A glutamate on one helix of the target sits at the heart of this site: in the starting design, proline and leucine side chains of the binder lie against it while an arginine pairs with its charge. The target is a rhodanese-like protein from Chytridiomycota incertae sedis, and its partner is an 87-residue minibinder. All structures and binding changes here come from a computational model judging predicted interfaces, not from measurement.

Target sequence: MAAKYMEPEELAKMVKNKSLVSGRDYVIVDVRDEDFAGGHIPNARNIPSHEFLDATLDYVPALENTPRVIFHCALSQVRGPKCAKRFAGTLNELRAEKRALGKEQPVPEVYILRNGFEGWDQLYGNDKELVER

Starting binder: MSILEKVERFLDSPPNDRGSAEKIARFKAELRATGDPAFVPPQVRLLDRFEEIYRRYLVRPSISRERYERNHANYKERLLALLEAAQ

The two are predicted to dock like this:
């Protein structure tokens, strides 16, 4: 599998959908450092990109059972795509090993939120259901 | 002793020798030479993971000892499972 882009409109519908539960149906991984506290998508998990890339295997158990994992940074041009690609690559390797052992399981779809939090904030910054400050 | 047995013994504990990345690279080359060139088995791909952490810890240090040992243990557990299943 490869990471793919998700448009902000699709993620906004997911976040507002009361039938979908963050942590069960999707997980948003915000890989920013210092900017997270100034505003973020509700229920996003903040794992700074440096920490995620250093310890990707440590985060797999928390993320691998969720159908959709959405990565983003400020603009989704560098940090977000890098983390998403690292996670997808790690899942591919683990899946191939599990297949060889007869233990293959479904894996998440991995996404990158297009335009990151800055794009999200520009569209939705006044909507308290879509941005927490 | 077979190539896989030599690899298993070499990986029993995290090495401290700066040459360990080159040793793994040679083991990978030997294993690829004995297999189908169109297919890279998961065992060979896992040797890439060992080589990577050896380079990042022993050659050009950029990871901590704690992460080195944790990743080595994770990769070793996965490799041993694959080797056992292939017997």
């Amino acid at each position: 599998m490869a990471a793919k882009y998700m448009e902000p409109e699709e993620l906004a519908k997911m976040v507002k959908n009361k039938s979908l539960v963050s942590g069960r149906d999707y997980v948003i991984v915000d890989v920013r450092d210092e900017d997270f506290a100034g505003g973020h998508i509700p229920n996003a998990r903040n794992i700074p990109s440096h920490e995620f890339l250093d310890a990707t295997l440590d985060y797999v158990p928390a993320l691998e059972n969720t159908p959709r994992v959405i990565f983003h940074c400020a603009l989704s041009q560098v940090r977000g795509p890098k983390c998403a690609k690292r996670f997808a690559g790690t899942l591919n390797e683990l899946r191939a090993e599990k297949r060889a052992l007869g233990k293959e399981q479904p894996v998440p779809e991995v996404y990158i939120l297009r335009n990151g939090f800055e794009g999200w904030d520009q569209l939705y910054g006044n909507d308290k259901e879509l941005v927490e400050r | 002793m077979s190539i896989l047995e030599k690899v298993e013994r070499f990986l029993d504990s995290p090495p401290n020798d700066r040459g360990s990345a080159e040793k793994i690279a040679r083991f990978k080359a030997e294993l690829r030479a004995t297999g189908d060139p169109a297919f890279v088995p998961p065992q060979v791909r896992l040797l890439d993971r060992f080589e990577e952490i050896y380079r990042r810890y022993l050659v050009r240090p950029s990871i901590s000892r704690e992460r080195y040992e944790r990743n080595h243990a994770n990769y070793k557990e996965r490799l041993l499972a694959l080797l056992e299943a292939a017997q």

That glutamate is the target's E97, surrounded by binder residues P42 and L46 from helix 3 and R78 and L82 from helix 4. The binder's R49 and R70 form salt bridges with target E93 and D58, respectively. The target also offers leucines: L57 to binder N74 and Y75, L94 to R78, and L101 to L82. Each variant is made from the best design so far, called the template.

We begin with D36N/R49K, which is predicted to bind more tightly than the starting design. On helix 3, lysine keeps the salt bridge that arginine makes with target E93, while loop position 36 has no lasting target contact as either residue. The contacts do not explain the gain, and neither mutation can be credited alone. Both enter the template.

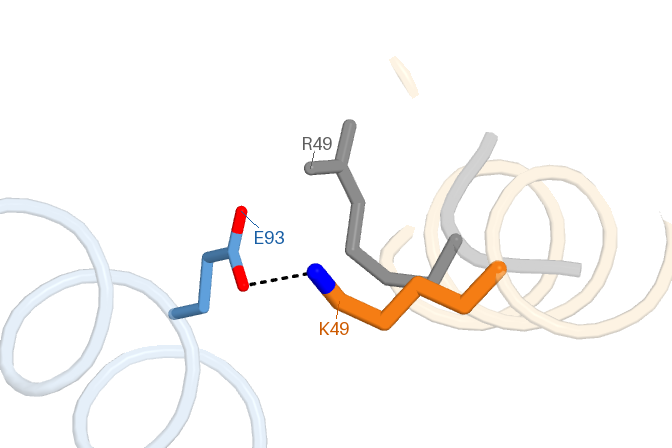
R49K beside target E93, with the old side chain in gray, the new one in orange and the target's residues in blue. The close-ups each come from a single predicted structure, whose polar contacts are dashed; the description keeps to bonds found in a majority of the models.

For A38R, the predicted outcome is a gain of affinity. Neither alanine nor arginine at this loop position holds a steady contact with the target, and elsewhere binder R67 stops resting against target D54. Nothing in these contacts accounts for the improvement. A38R is carried forward.

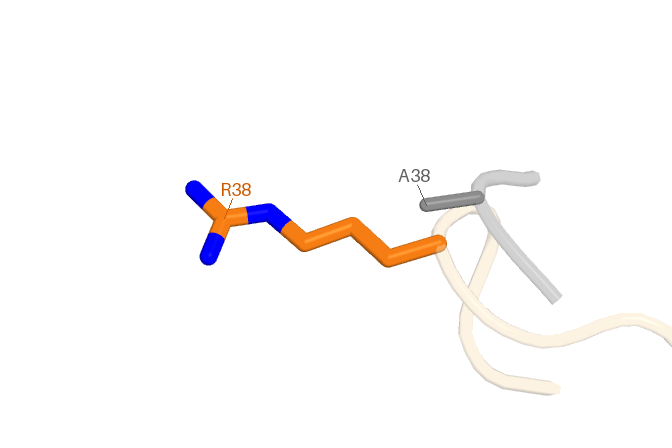
A38R, with no target residue near enough to draw.

The consequence of R70Q is a loss in modelled binding. Arginine on helix 4 pairs with target D58, whereas the neutral glutamine only grazes it. The missing salt bridge is the visible change, but one substitution cannot tell us whether the cost comes from removing arginine or introducing glutamine. The template keeps R70.

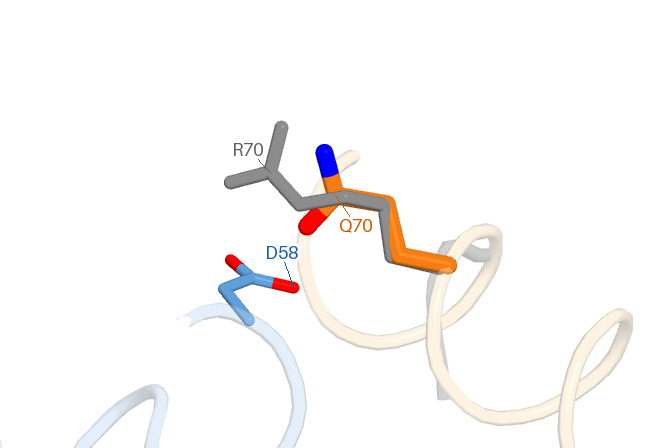
R70Q beside target D58.

With I3L, the binder is expected to hold the target about as tightly as the template does. This exchanges similar hydrophobic side chains on helix 1, and neither engages the target, so little change is reasonable. The mutation is not kept.

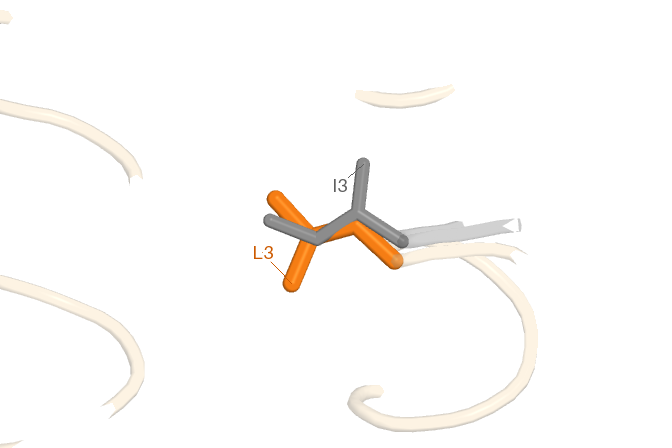
I3L, with no target residue within drawing range.

For L4K, the prediction is higher affinity. Position 4, also on helix 1, has no stable target contact before or after, yet contacts appear elsewhere. Binder R38 now hydrogen-bonds to the backbone of target A100, and both R38 and F39 lie against that alanine. The benefit is presumably indirect, though how lysine brings it about is unclear. L4K joins the template.

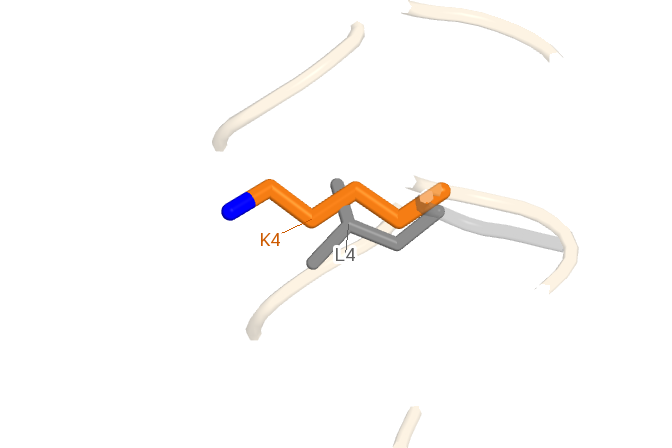
L4K, with no target residue close enough to show.

R38N lowers computed affinity. Asparagine retains neither the hydrogen bond nor the packing that arginine has with target A100, and binder F39 loses its contact with A100 too. A plausible reading is that, in this template, arginine's length lets the loop reach a backbone that the shorter side chain cannot. R38 stays.

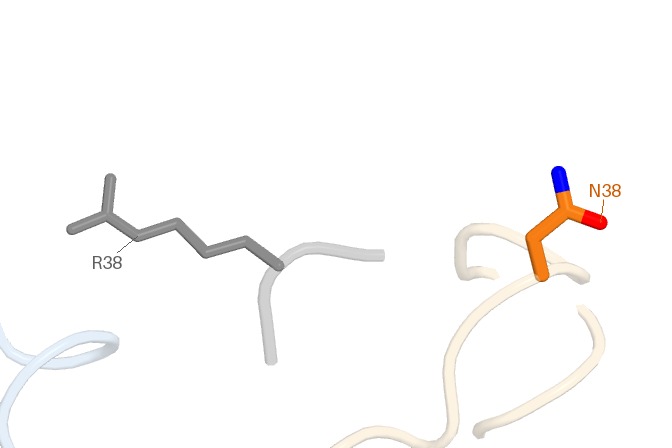
R38N, with the old binder overlaid on the new pose and no target residue near enough to draw.

Next is R38V/F39W, a far looser predicted binder than the template. Position 38 gives up target A100, and position 39, on helix 3, gives up both A100 and L101. Binder P42 and L46 also come away from target E97, and a new salt bridge from binder R56 to target D54 does not compensate. Valine's side chain cannot donate a hydrogen bond and tryptophan may be too bulky, but their effects cannot be separated. Neither is kept.

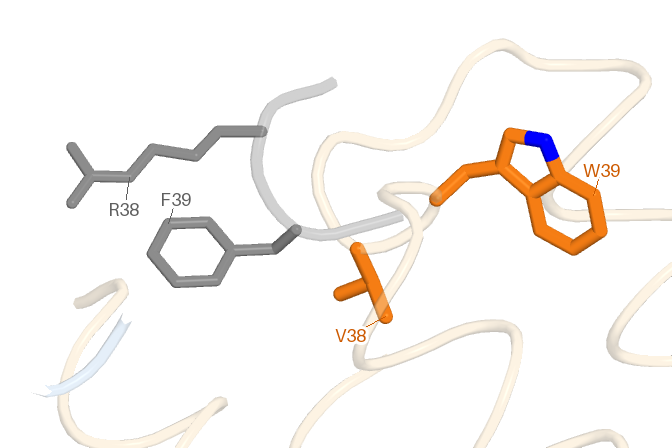
R38V/F39W, with the old binder overlaid on the new pose and no target residue within drawing range.

For R70K, the predicted outcome is essentially no change in affinity. Lysine preserves the positive charge and the salt bridge to target D58. Nearby, binder R67 loses its salt bridge with target D54 at no evident net cost. The template is unchanged.

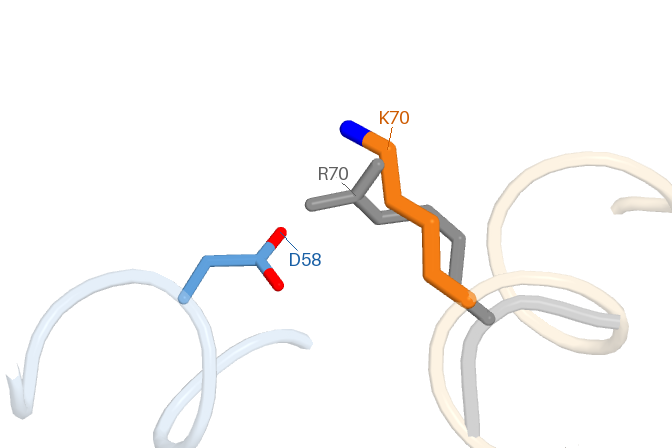
R70K beside target D58.

The effect of R67E on modelled binding is a loss. From helix 4, arginine forms salt bridges with target D54 and D58, hydrogen-bonds to the D54 backbone and leans on A55. Glutamate still touches D54, but sets one negative charge beside another, and binder L46 also loses contact with target E97. Replacing attraction with repulsion at this acidic patch is the likely cause. R67 stays.

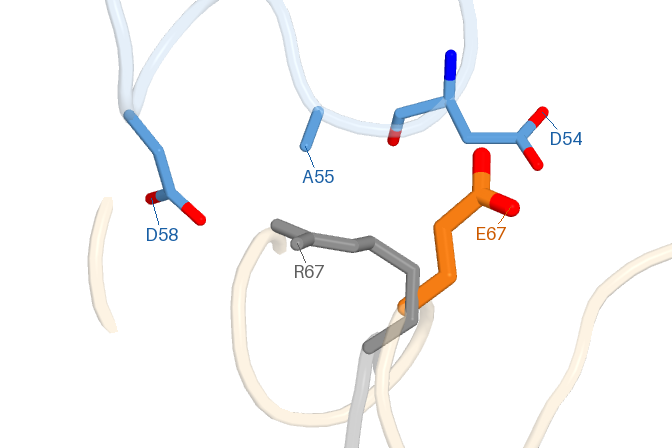
R67E with target D54, A55 and D58.

L82A gives a binder predicted to be much weaker than the template. Leucine on helix 4 nestles against target E97 and L101, whereas with alanine the model finds no reliable placement for the binder. Leucine probably supplies nonpolar bulk that covers L101 and the hydrocarbon part of E97, which a lone methyl group cannot do. The mutation is dropped.

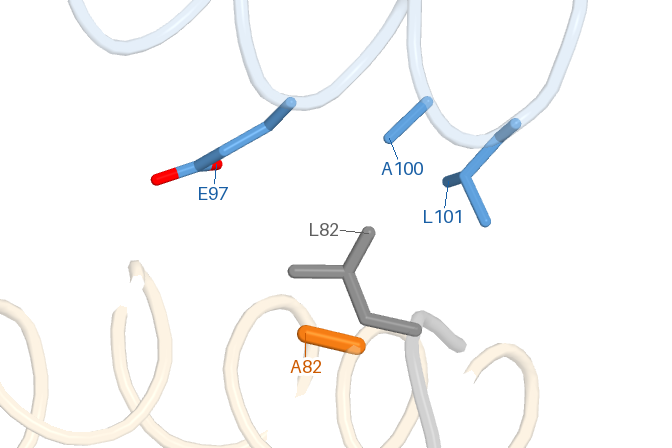
L82A with target E97, A100 and L101.

For L46R/A85L, the prediction is a large loss of affinity. In the template, L46 lies against target E97, and A85 on helix 4 just brushes target L101. The variant has no trustworthy bound arrangement, so we cannot read its contacts. Arginine near a glutamate and leucine near a leucine both sound sensible, but either larger side chain could crowd the interface. Both are set aside.

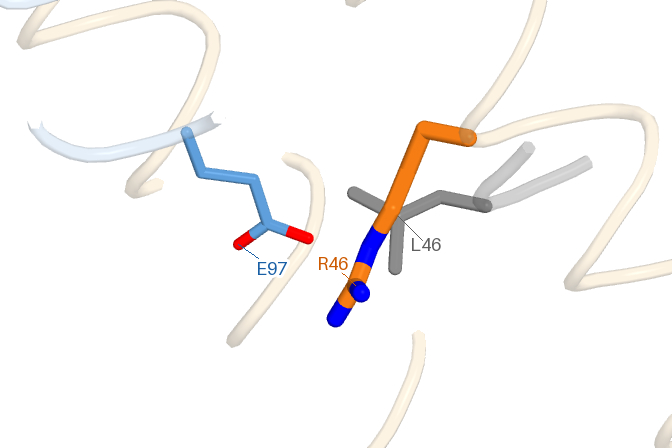
L46R beside target E97, with the variant superimposed on the earlier design's pose.

R45Q/R70Y brings a steep fall in computed binding. Beforehand, R45 on helix 3 rests against target E93 and R70 pairs with target D58; afterward, the binder's placement is uncertain. Removing positive charge opposite both acidic patches may matter, as may the size of tyrosine, and the pair does not say which. The template stands.

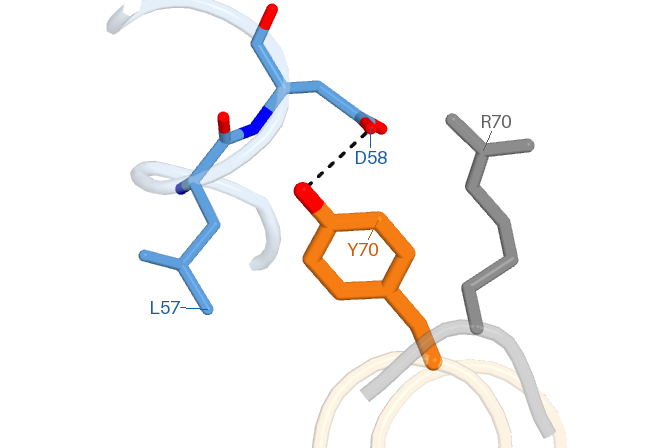
R70Y with target L57 and D58.

With L82N, the binder is expected to hold the target far more loosely than the template does. Where leucine fits against target E97 and L101, asparagine leaves no dependable model of the complex. Its small, polar amide probably cannot replace leucine's nonpolar surface, in keeping with the alanine result. L82 stays.

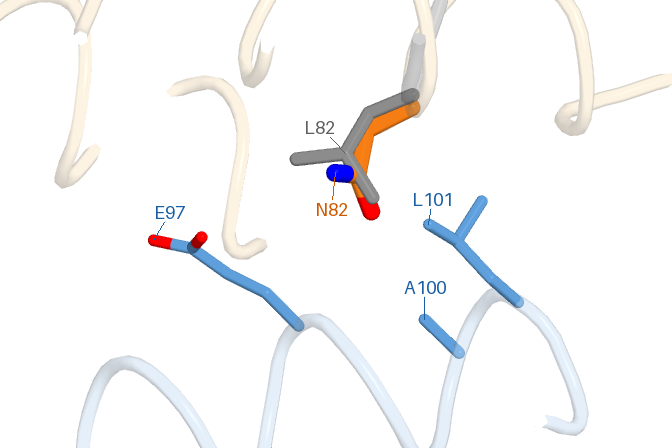
L82N with target E97, A100 and L101.

For R70L, predicted affinity is about the same as the template's. Leucine gives up the salt bridge with target D58 and makes no lasting contact in its place. That bridge therefore appears dispensable in this template, and lost charge alone is a poor explanation for the earlier R70Q result. The contacts leave the difference unexplained. R70 is retained.

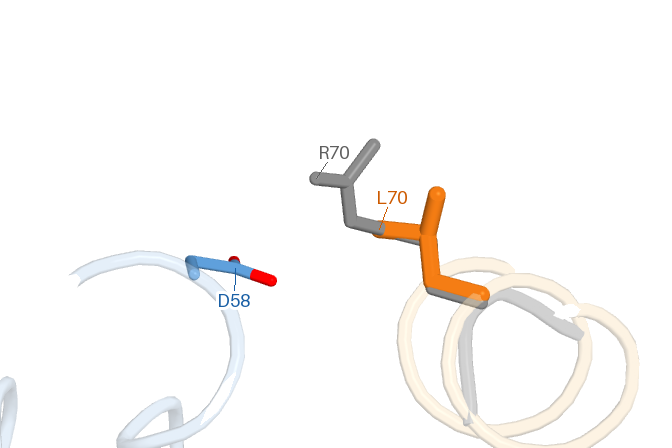
R70L beside target D58.

The consequence of R45K/R70Q is a large drop in computed affinity. Lysine fails to keep arginine's packing against target E93, and glutamine only skims D58. Binder R38 and F39 also lose their hold on target A100. R70Q alone is unfavorable in an earlier template, and R45K may add to the damage, but its share is not isolated. Neither is kept.

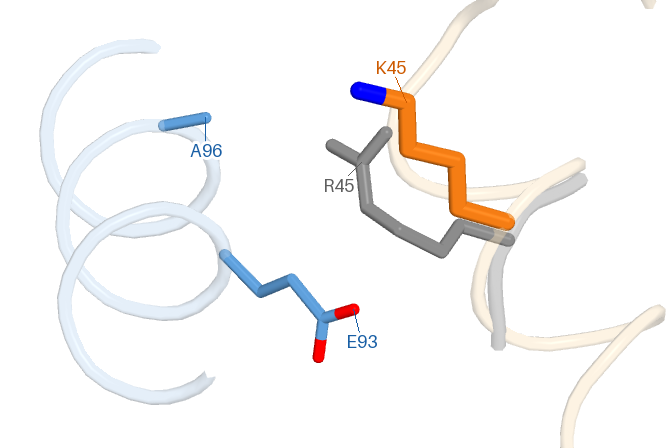
R45K with target E93 and A96.

L82P yields a much looser predicted binder than the template. Leucine's fit against target E97 and L101 gives way to a complex that cannot be modelled with confidence. Proline has less reach and lacks the backbone hydrogen that helical bonding needs, so it may both remove packing and distort helix 4. The mutation is discarded.

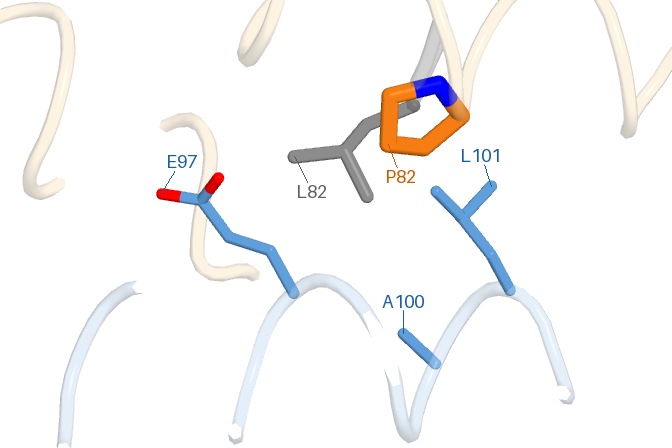
L82P with target E97, A100 and L101, the variant superimposed on the earlier design's pose.

The best design overall carries L4K/D36N/A38R/R49K. It is predicted to bind far better than the starting design, and its interface is modelled with confidence.

Final binder: MSIKEKVERFLDSPPNDRGSAEKIARFKAELRATGNPRFVPPQVRLLDKFEEIYRRYLVRPSISRERYERNHANYKERLLALLEAAQ

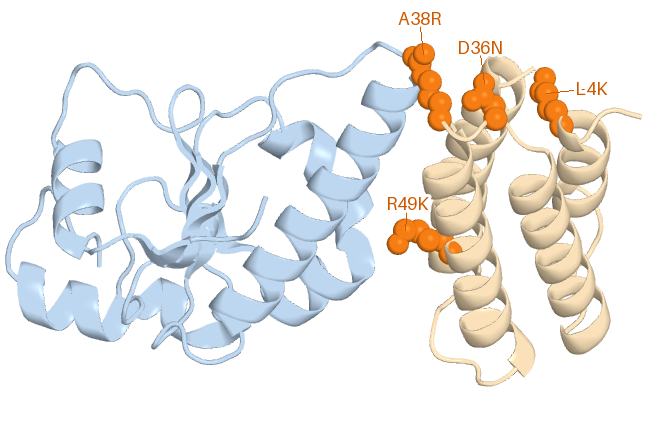
The whole final complex, with the target in pale blue, the binder in pale orange and the side chains that differ from the start as orange spheres.

The predictions favor a binder that combines nonpolar packing around target E97 and L101 with positive charge facing the acidic residues. The clearest preference is leucine at binder position 82, where small, polar and helix-breaking replacements all fare very badly. Binder F39, P42, L46 and R78 complete that patch, while N74 and Y75 cover target L57, though none of these is tested alone.

Around this core, the predictions favor arginine at binder position 38 to reach target A100 and at 67 to meet target D54 and D58. Binder R45 and K49 face target E93, and lysine at position 4 seems to help indirectly. Position 70 accepts arginine, lysine or leucine. They argue against glutamine at 70, negative charge at 67, a short side chain at 38 and, less certainly because these mutations come in pairs, against replacing R45 or adding bulk at 39, 46 or 85.